The target was the addiction module antidote protein of the HigA family, from bacteria.

Target sequence: MTIQRQHLDQIDFSDVAEGADLMPPVTPGEILRTDFMEPLGLSANALAKALHVPPNRITAILNGTRSITADTALRLARYFKTTPQSWLNLQKNYELEVAKRTVGRAIETEVEPYAA

Starting binder sequence: MSKEEIDEILQEIIYAIMELEIREAVRLMKELIKRDPNVLGNDPRAYRVYRTGLAFSRMYGVPL

Folding the sequences together gives this model.
Amino acid sequence: MTIQRQHLDQIDFSDVAEGADLMPPVTPGEILRTDFMEPLGLSANALAKALHVPPNRITAILNGTRSITADTALRLARYFKTTPQSWLNLQKNYELEVAKRTVGRAIETEVEPYAA
Amino acid sequence: MSKEEIDEILQEIIYAIMELEIREAVRLMKELIKRDPNVLGNDPRAYRVYRTGLAFSRMYGVPL
């Protein structure tokens, strides 16, 4: 098994990447829930109170139906001791990934690169 | 690897991704998989972190 596992380690991740591409993009809300709130035992209501925002703003972000705005990023950054850019980076990547999957090929067909 | 060890490395990977230190995130993910070759199949958080890293690596042109 060791030699066989060593060969698997040298093979690229193409098969794993193909399986990942069949799943919906990871939302910033999933990261907020699993990597920040759950380790600290924080409920959506407790976080909303700590951030001084309506509870449904937090639940909508966690459910992937609401984006993280600059205001929310500043509040999350202060509370969790991150940069606000960290939260906006997650949101930007998610939006681009969704756009690539939905309209990306159409854009590549319709928009000609600038020739300079 | 223990769950605590996996979770600790996964948290480091998430912080690296969020700070756009994509090469470091990729390095840590590869190290995790070498130490625990079945981690992506056995640990749902690990797979989600991997998916996040893959998305960022593709967007910023850093190969896995």

All structures and binding effects described here were predicted by computation, and none was measured in a laboratory.

## Round 1

The starting binder received R45M, R48E and L64M. R45 had formed a salt bridge with target D35, R48 had rested on target V26 and hydrogen-bonded to T34, and L64 had grazed target F13. Bearing these substitutions, the binder was predicted to bind much less strongly. No reliable pose emerged, so new contacts could not be read. Removing two positive charges and adding a negative one near target D35 was a plausible cause.

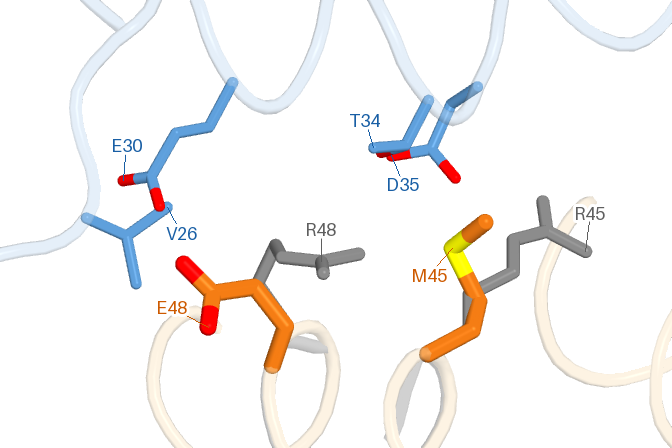
R45M and R48E, laid onto the parent's pose near target V26, E30, T34 and D35, with old side chains gray, new ones orange and target residues blue. Dashes in these pictures mark polar contacts in a single prediction; the text follows the consensus of the predictions, so the two can differ.

## Round 2

Q11N, R45K and Y47M came next. Q11 had hydrogen-bonded to the backbone of target D35, and R45 had paired with its carboxylate. Y47 had lain against target A20 and M23, bonding to the A20 backbone. The predictions made this binder far less potent than the parent sequence. N11 and K45 only brushed the target, and M47 held no lasting contact. Shorter side chains apparently could not maintain either bond to D35, even though lysine kept the charge.

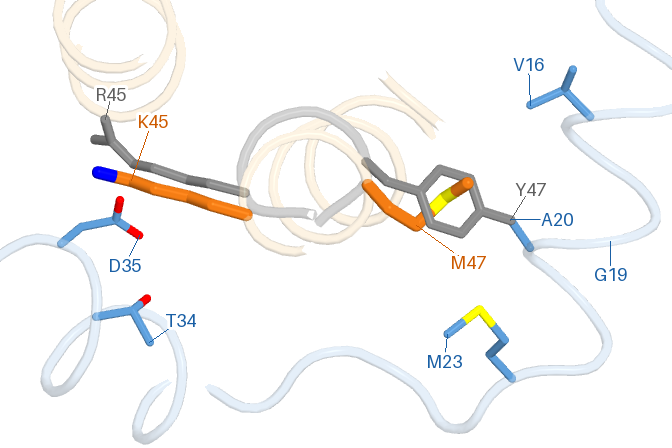
Y47M and R45K with target V16, G19, A20, M23, T34 and D35.

## Round 3

Y50W and R51I altered the binder's third helix. Y50 had touched target V16, while R51 had stretched across target A20, M23 and V26 to hydrogen-bond with the P24 backbone. When both were introduced, modelled binding weakened. W50 additionally reached target F13, and I51 kept the nonpolar contacts but lost the hydrogen bond. Binder Y47 also released target A20. The extra hydrophobic contact probably did not repay the lost backbone bonds.

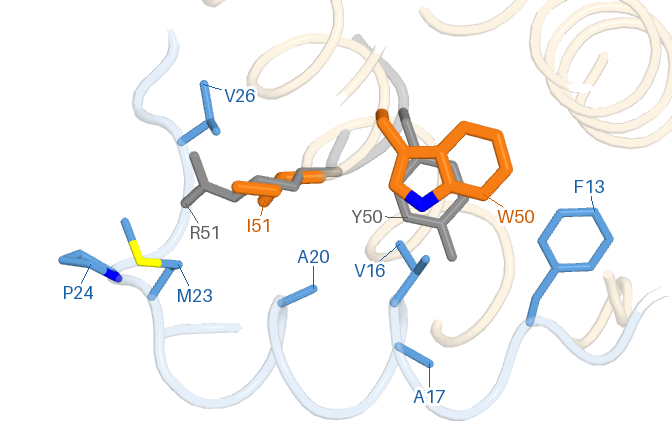
R51I and Y50W with target F13, V16, A20, M23, P24 and V26.

## Round 4

Y47E and R51E replaced two residues that had shared target A20 and M23 and bonded to the A20 and P24 backbones, respectively. In this binder, the pair sharply reduced predicted binding. The pose moved, E47 lost its hold, and E51 retained only target M23. Short, charged glutamates likely suited this nonpolar patch poorly, and they cannot donate hydrogen bonds to backbone carbonyls.

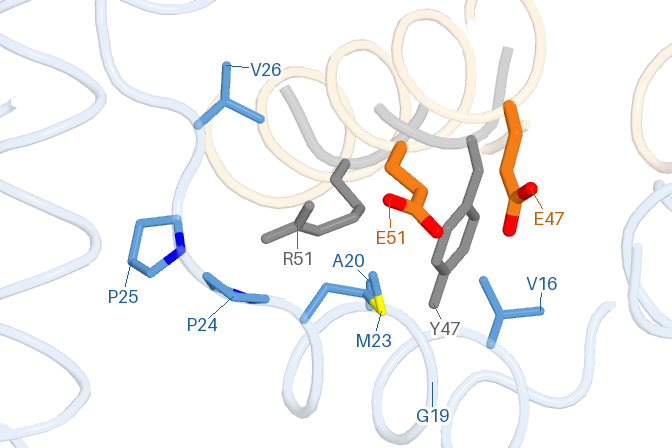
R51E and Y47E with target V16, A20, M23, P24 and V26.

## Round 5

G41R changed a binder loop residue that had no persistent contact, and T52V changed one that had lightly touched target V26 and I31. With these substitutions, the binder was predicted to bind more strongly, and it became the parent sequence.

R41 formed a salt bridge with target D15 and leaned on V16, while V52 nestled against target I31 and L90. In the shifted pose, binder M18 gained target T82 and a backbone-to-backbone hydrogen bond with T83. Valine swaps threonine's hydroxyl for a methyl, which probably suited its greasy surroundings, although either substitution could have supplied the gain.

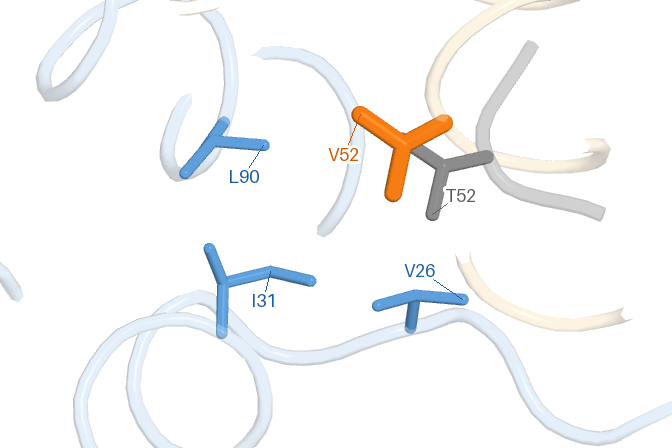
T52V with target V26, I31 and L90.

## Round 6

I17M and L40K were tested together. I17 had skimmed target S86, and L40 had sat against target F13 and V16. The pair rendered the binder less potent than the parent sequence in the predictions. M17 made no stable contact, K40 kept only V16, and the binder shifted so that its M18 lost target T82 and T83. Putting a charge beside a hydrophobic patch may have disturbed the fit.

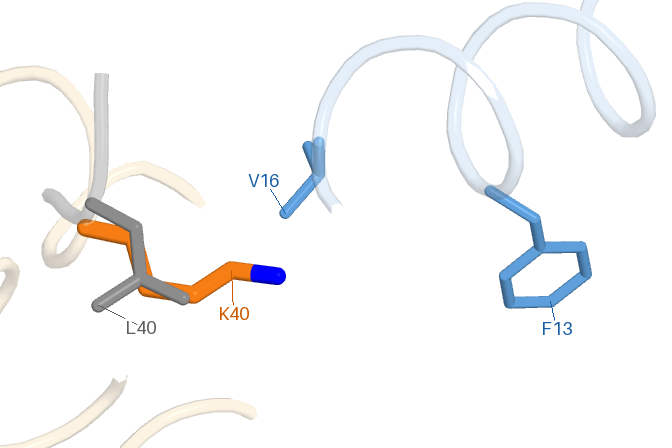
L40K with target F13 and V16.

## Round 7

The substitutions were R51H and M59N. R51 had contacted target A20, V26 and the P24 backbone, with the like-charged target R101 nearby. M59 had rested on target N89 and N93. Once they were introduced, computed binding weakened greatly. H51 touched only target M23, whereas N59 hydrogen-bonded to target N93, E97 and K100. The pose changed, again pulling binder M18 from target T82 and T83. The new polar bonds seemingly could not replace these anchors.

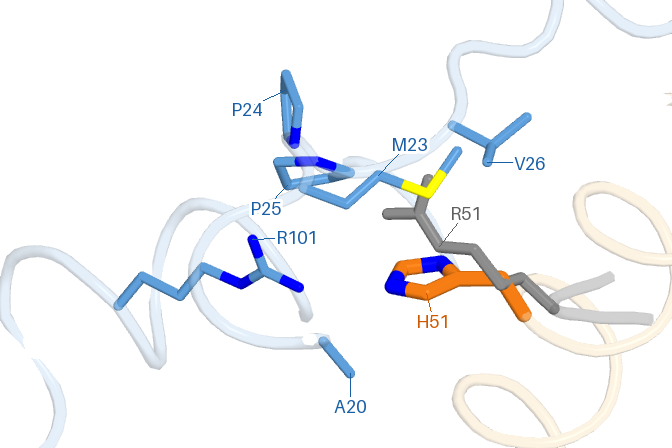
R51H with target A20, M23, P24, V26 and R101.

## Round 8

This round combined I33V, R48Y and R51Y. I33 had touched target L8 and F13, and R51 had bonded to the target P24 backbone. R48 had run along target V26, E30, I31 and T34, hydrogen-bonding to T34 and pairing with D35. The combination cut predicted binding substantially. In a displaced pose, V33 lost contact, Y48 kept only target E30 and T34, and Y51 lay on target V16 and M23. Rigid, neutral rings apparently could not reproduce the arginines' polar bonds.

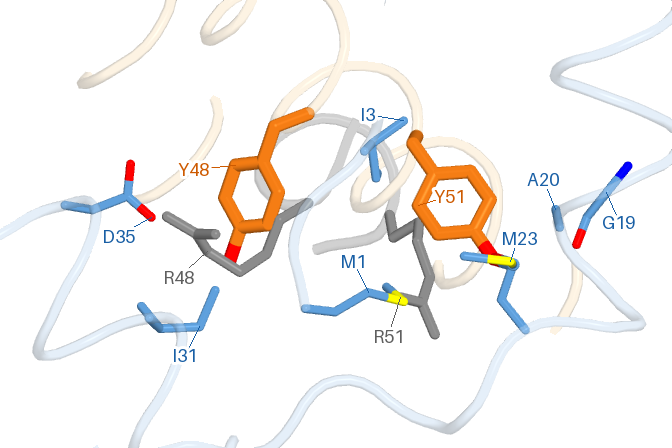
R51Y and R48Y with target residues including A20, M23, I31 and D35.

## Round 9

R48Y was paired with F56L. R48 had spanned the target from V26 to D35, and F56 had covered target S86, N89 and L90. Bearing both, the binder was expected to bind far less strongly. Its placement was too uncertain to assign contacts. Losing the arginine's bonds while shrinking the aromatic side chain may have loosened two holds at once.

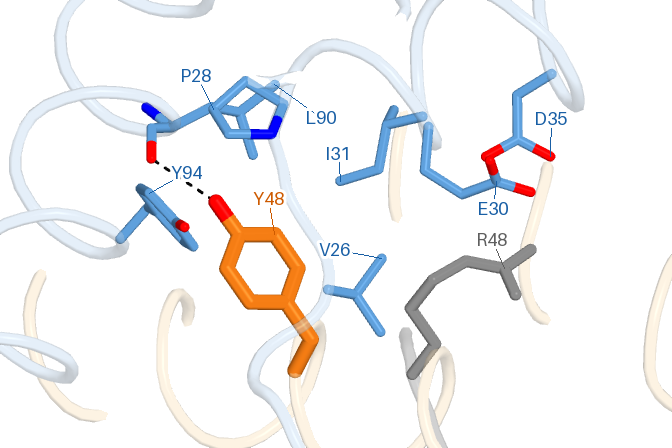
R48Y with target residues including V26, E30, I31 and D35.

## Round 10

R48V, L54Y and P63S followed. R48 had bonded to target T34 and D35, L54 had lacked a regular partner, and P63 had grazed target R5. These substitutions left predicted potency far below that of the parent sequence. Again no dependable pose was found. R48V was the likeliest cause, since valine has neither arginine's reach nor its charge.

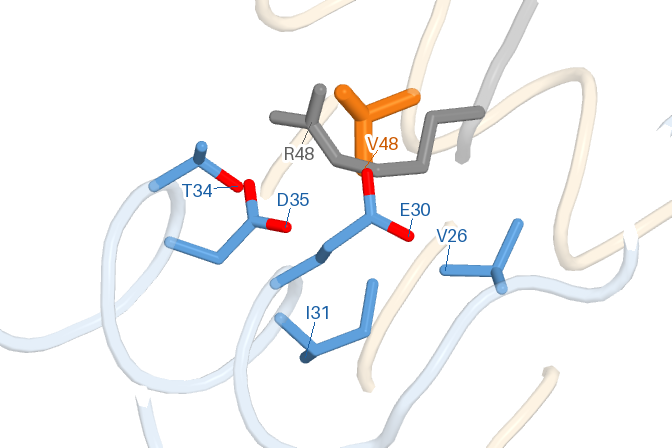
R48V with target V26, E30, I31, T34 and D35.

## Round 11

The binder received E19R, R23D and Y47N. E19 had brushed target K81 and T83, and binder R23 had made no consistent contact. Y47 had lain on target V16, A20 and M23, bonding to the V16 and A20 backbones. With these introduced, modelled binding improved, and the variant became the parent sequence.

R19 hydrogen-bonded to the target K81 backbone, D23 stayed off the target, and N47 touched target V16 and M23 only lightly. Binder Y15, Y50 and L54 picked up target T82, V16 and A17, respectively, and binder R51 no longer sat close to target R101. The new bond and relieved repulsion may have helped. The tyrosine at 47 was evidently dispensable in this combination.

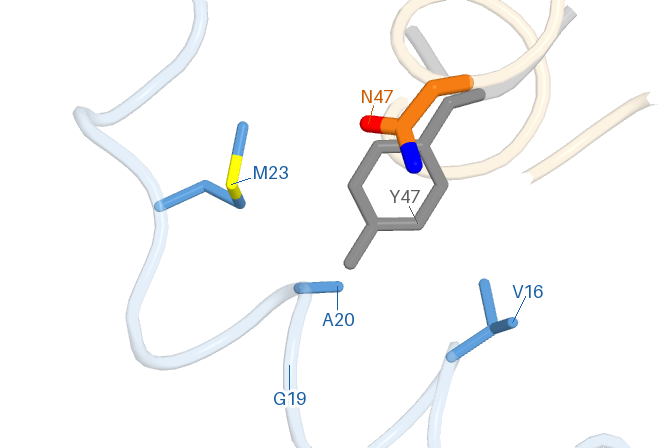
Y47N with target V16, G19, A20 and M23.

## Round 12

Q11E, I33E and L54F were made together. Q11 had bonded to the target D35 backbone and touched P39, I33 had contacted target F13, and L54 had contacted target A17. In this binder, they greatly reduced computed binding. E11 lost the hydrogen bond and placed a negative charge beside target D35, a likely source of repulsion. E33 left target F13, which F54 now reached, and binder R41 lost its salt bridge to target D15.

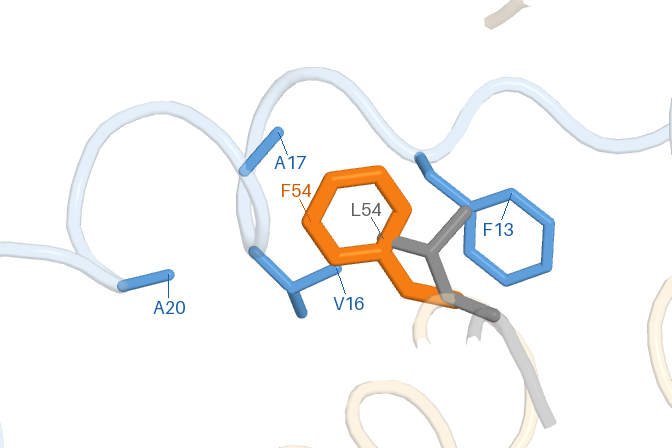
L54F with target F13, V16, A17 and A20.

## Round 13

I33M, R41Y and Y50H replaced residues that had engaged target F13, D15 and V16, respectively. Carrying them, the binder was predicted to bind less strongly. None of the new side chains held a contact, and binder L40 and L54 let go of target V16 and A17. The decline probably reflected this general release of the target's N-terminal stretch.

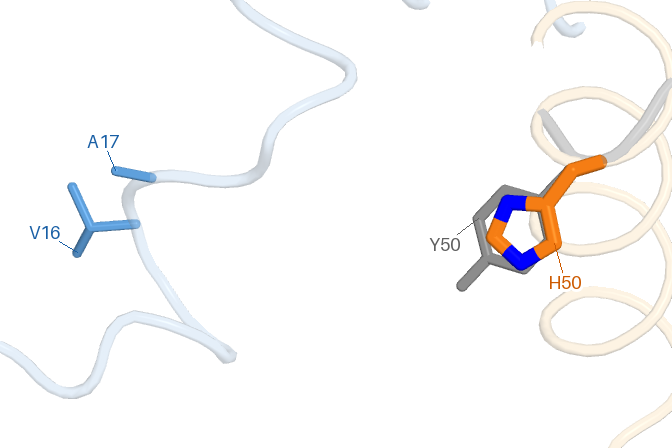
Y50H with target V16 and A17.

## Round 14

The substitutions were N47F, R48H and A55R. N47 had skimmed target V16 and M23, and A55 had skimmed target N93. R48 had lain along target V26, E30 and I31 and bonded to T34. The predictions rated this binder less potent than the parent sequence.

F47 covered target V16, A20 and M23, and H48 touched target I31 and bonded to D35. R55 paired with target E97 but also approached R101. Binder I14 lost target I31, and binder V52 lost target V26 and L90, suggesting that gains at the rim came at the expense of central packing.

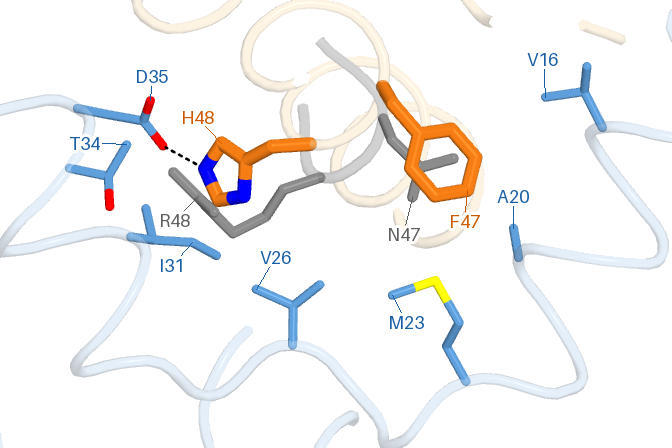
R48H and N47F with target V16, A20, M23, I31, T34 and D35.

## Round 15

R48Y was combined with L54V. R48 had contacted target V26, E30, I31 and T34, and L54 had touched target A17. When these were introduced, predicted binding fell steeply. Y48 kept V26 and I31 without the T34 hydrogen bond, and V54 lost contact. The binder moved, and its Y15, R19 and L20 released target T82, K81 and S86, respectively. Tyrosine again seemed a poor stand-in for arginine at 48.

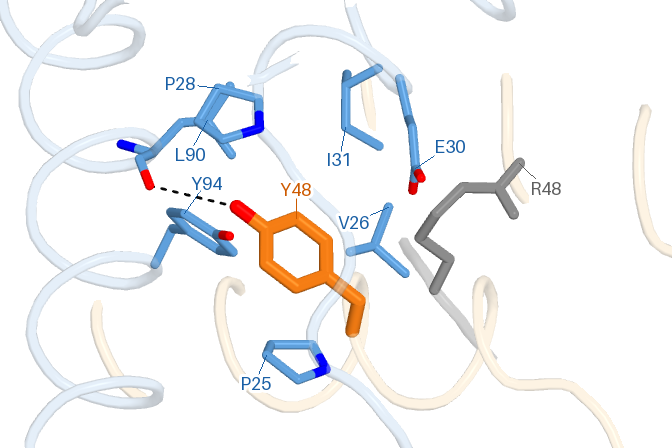
R48Y with target residues including V26, E30, I31 and L90.

## Round 16

Q11N and M18S changed the binder's first helix. Q11 had contacted target D35 and P39. M18 had been lodged among target F36, T82, S86, W87 and L90, with backbone hydrogen bonds to T83 and S86. The pair lowered modelled binding by a wide margin. N11 fell out of contact, S18 kept only a backbone bond to target S86, and binder Y15 lost target F36 and T82. Small, polar serine probably left the hydrophobic pocket unfilled.

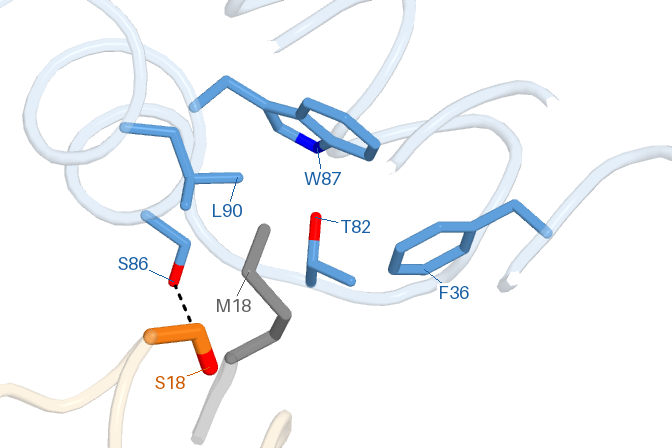
M18S with target F36, T82, S86, W87 and L90.

## Round 17

R19E, R41Y and R45G removed three arginines. R19 had bonded to the target K81 backbone, while R41 and R45 had formed salt bridges with target D15 and D35. Bearing these substitutions, the binder was computed to bind much less strongly. E19 hydrogen-bonded to target T83 and S86, Y41 bonded to target D15 and touched V16, and G45 contacted nothing. The new hydrogen bonds likely could not offset the lost charge pairs, and glycine may also have destabilized the helix.

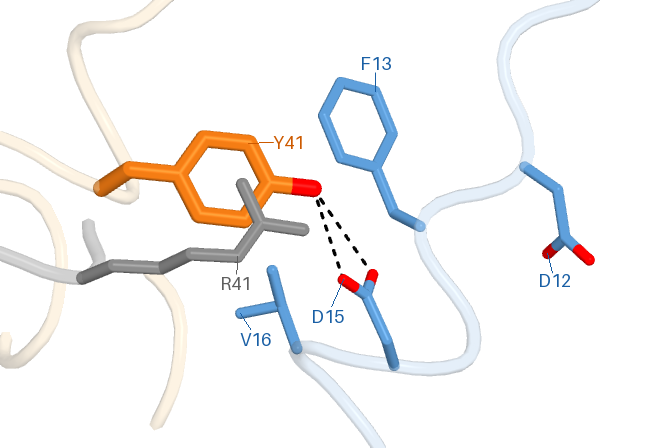
R41Y with target D12, F13, D15 and V16.

## Round 18

P44E and L54K altered the third helix, where P44 had made no sustained contact and L54 had touched target A17. They rendered the binder more potent than the parent sequence in the predictions, and both were kept. Neither new side chain settled on the target, so the contacts did not explain the gain.

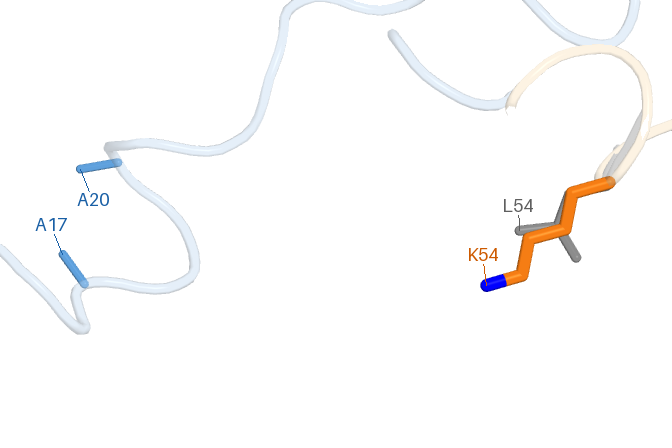
L54K with target A17 and A20.

## The resulting design

The best design overall came from round 18 and carried E19R, R23D, G41R, P44E, Y47N, T52V and L54K. Its interface was modelled with confidence, and its predicted binding was far better than that of the starting binder.

Final binder sequence: MSKEEIDEILQEIIYAIMRLEIDEAVRLMKELIKRDPNVLRNDERANRVYRVGKAFSRMYGVPL

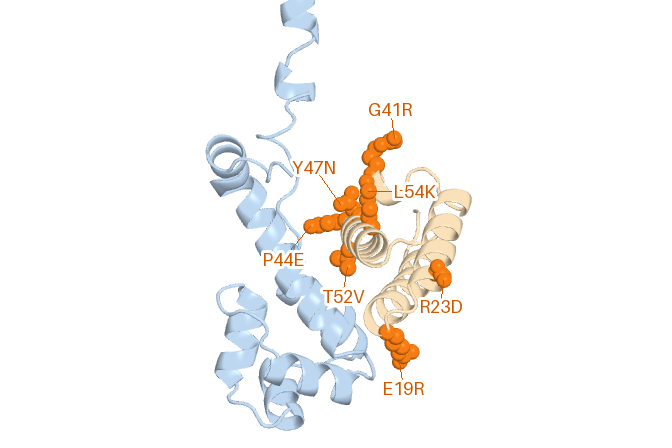
The whole final complex, with the target pale blue, the binder pale orange and side chains that differ from the start shown as orange spheres.

## What this target wants from a binder

Because every round changed several residues, preferences at single positions remained inferences. The predictions favored a hydrophobic center, with binder M18 among target F36, T82, W87 and L90 and its backbone bonded to target T83 and S86. Binder I14 and Y15 flanked it on target F36, V52 fitted target V26, I31 and L90, and F56 covered target S86, N89 and L90. Binder L20, M59 and Y60 extended the contact along the target helix from Q85 to N93.

Around this center, the predictions favored long hydrogen-bond donors. Binder Q11, R19 and R51 reached the backbones of target D35, K81 and P24, respectively. Binder R45 paired with target D35, and R48 lay across target V26, E30 and I31 to bond with T34. Every variant that replaced Q11, R45, R48 or R51 was predicted to bind less well.

Binder positions 44, 47 and 54 accepted polar residues, and the R41 salt bridge to target D15 was not among the final design's main contacts. The predictions argued against acidic residues near target D35, a small polar residue at binder position 18, and trading the arginines at 48 and 51 for shorter or aromatic side chains.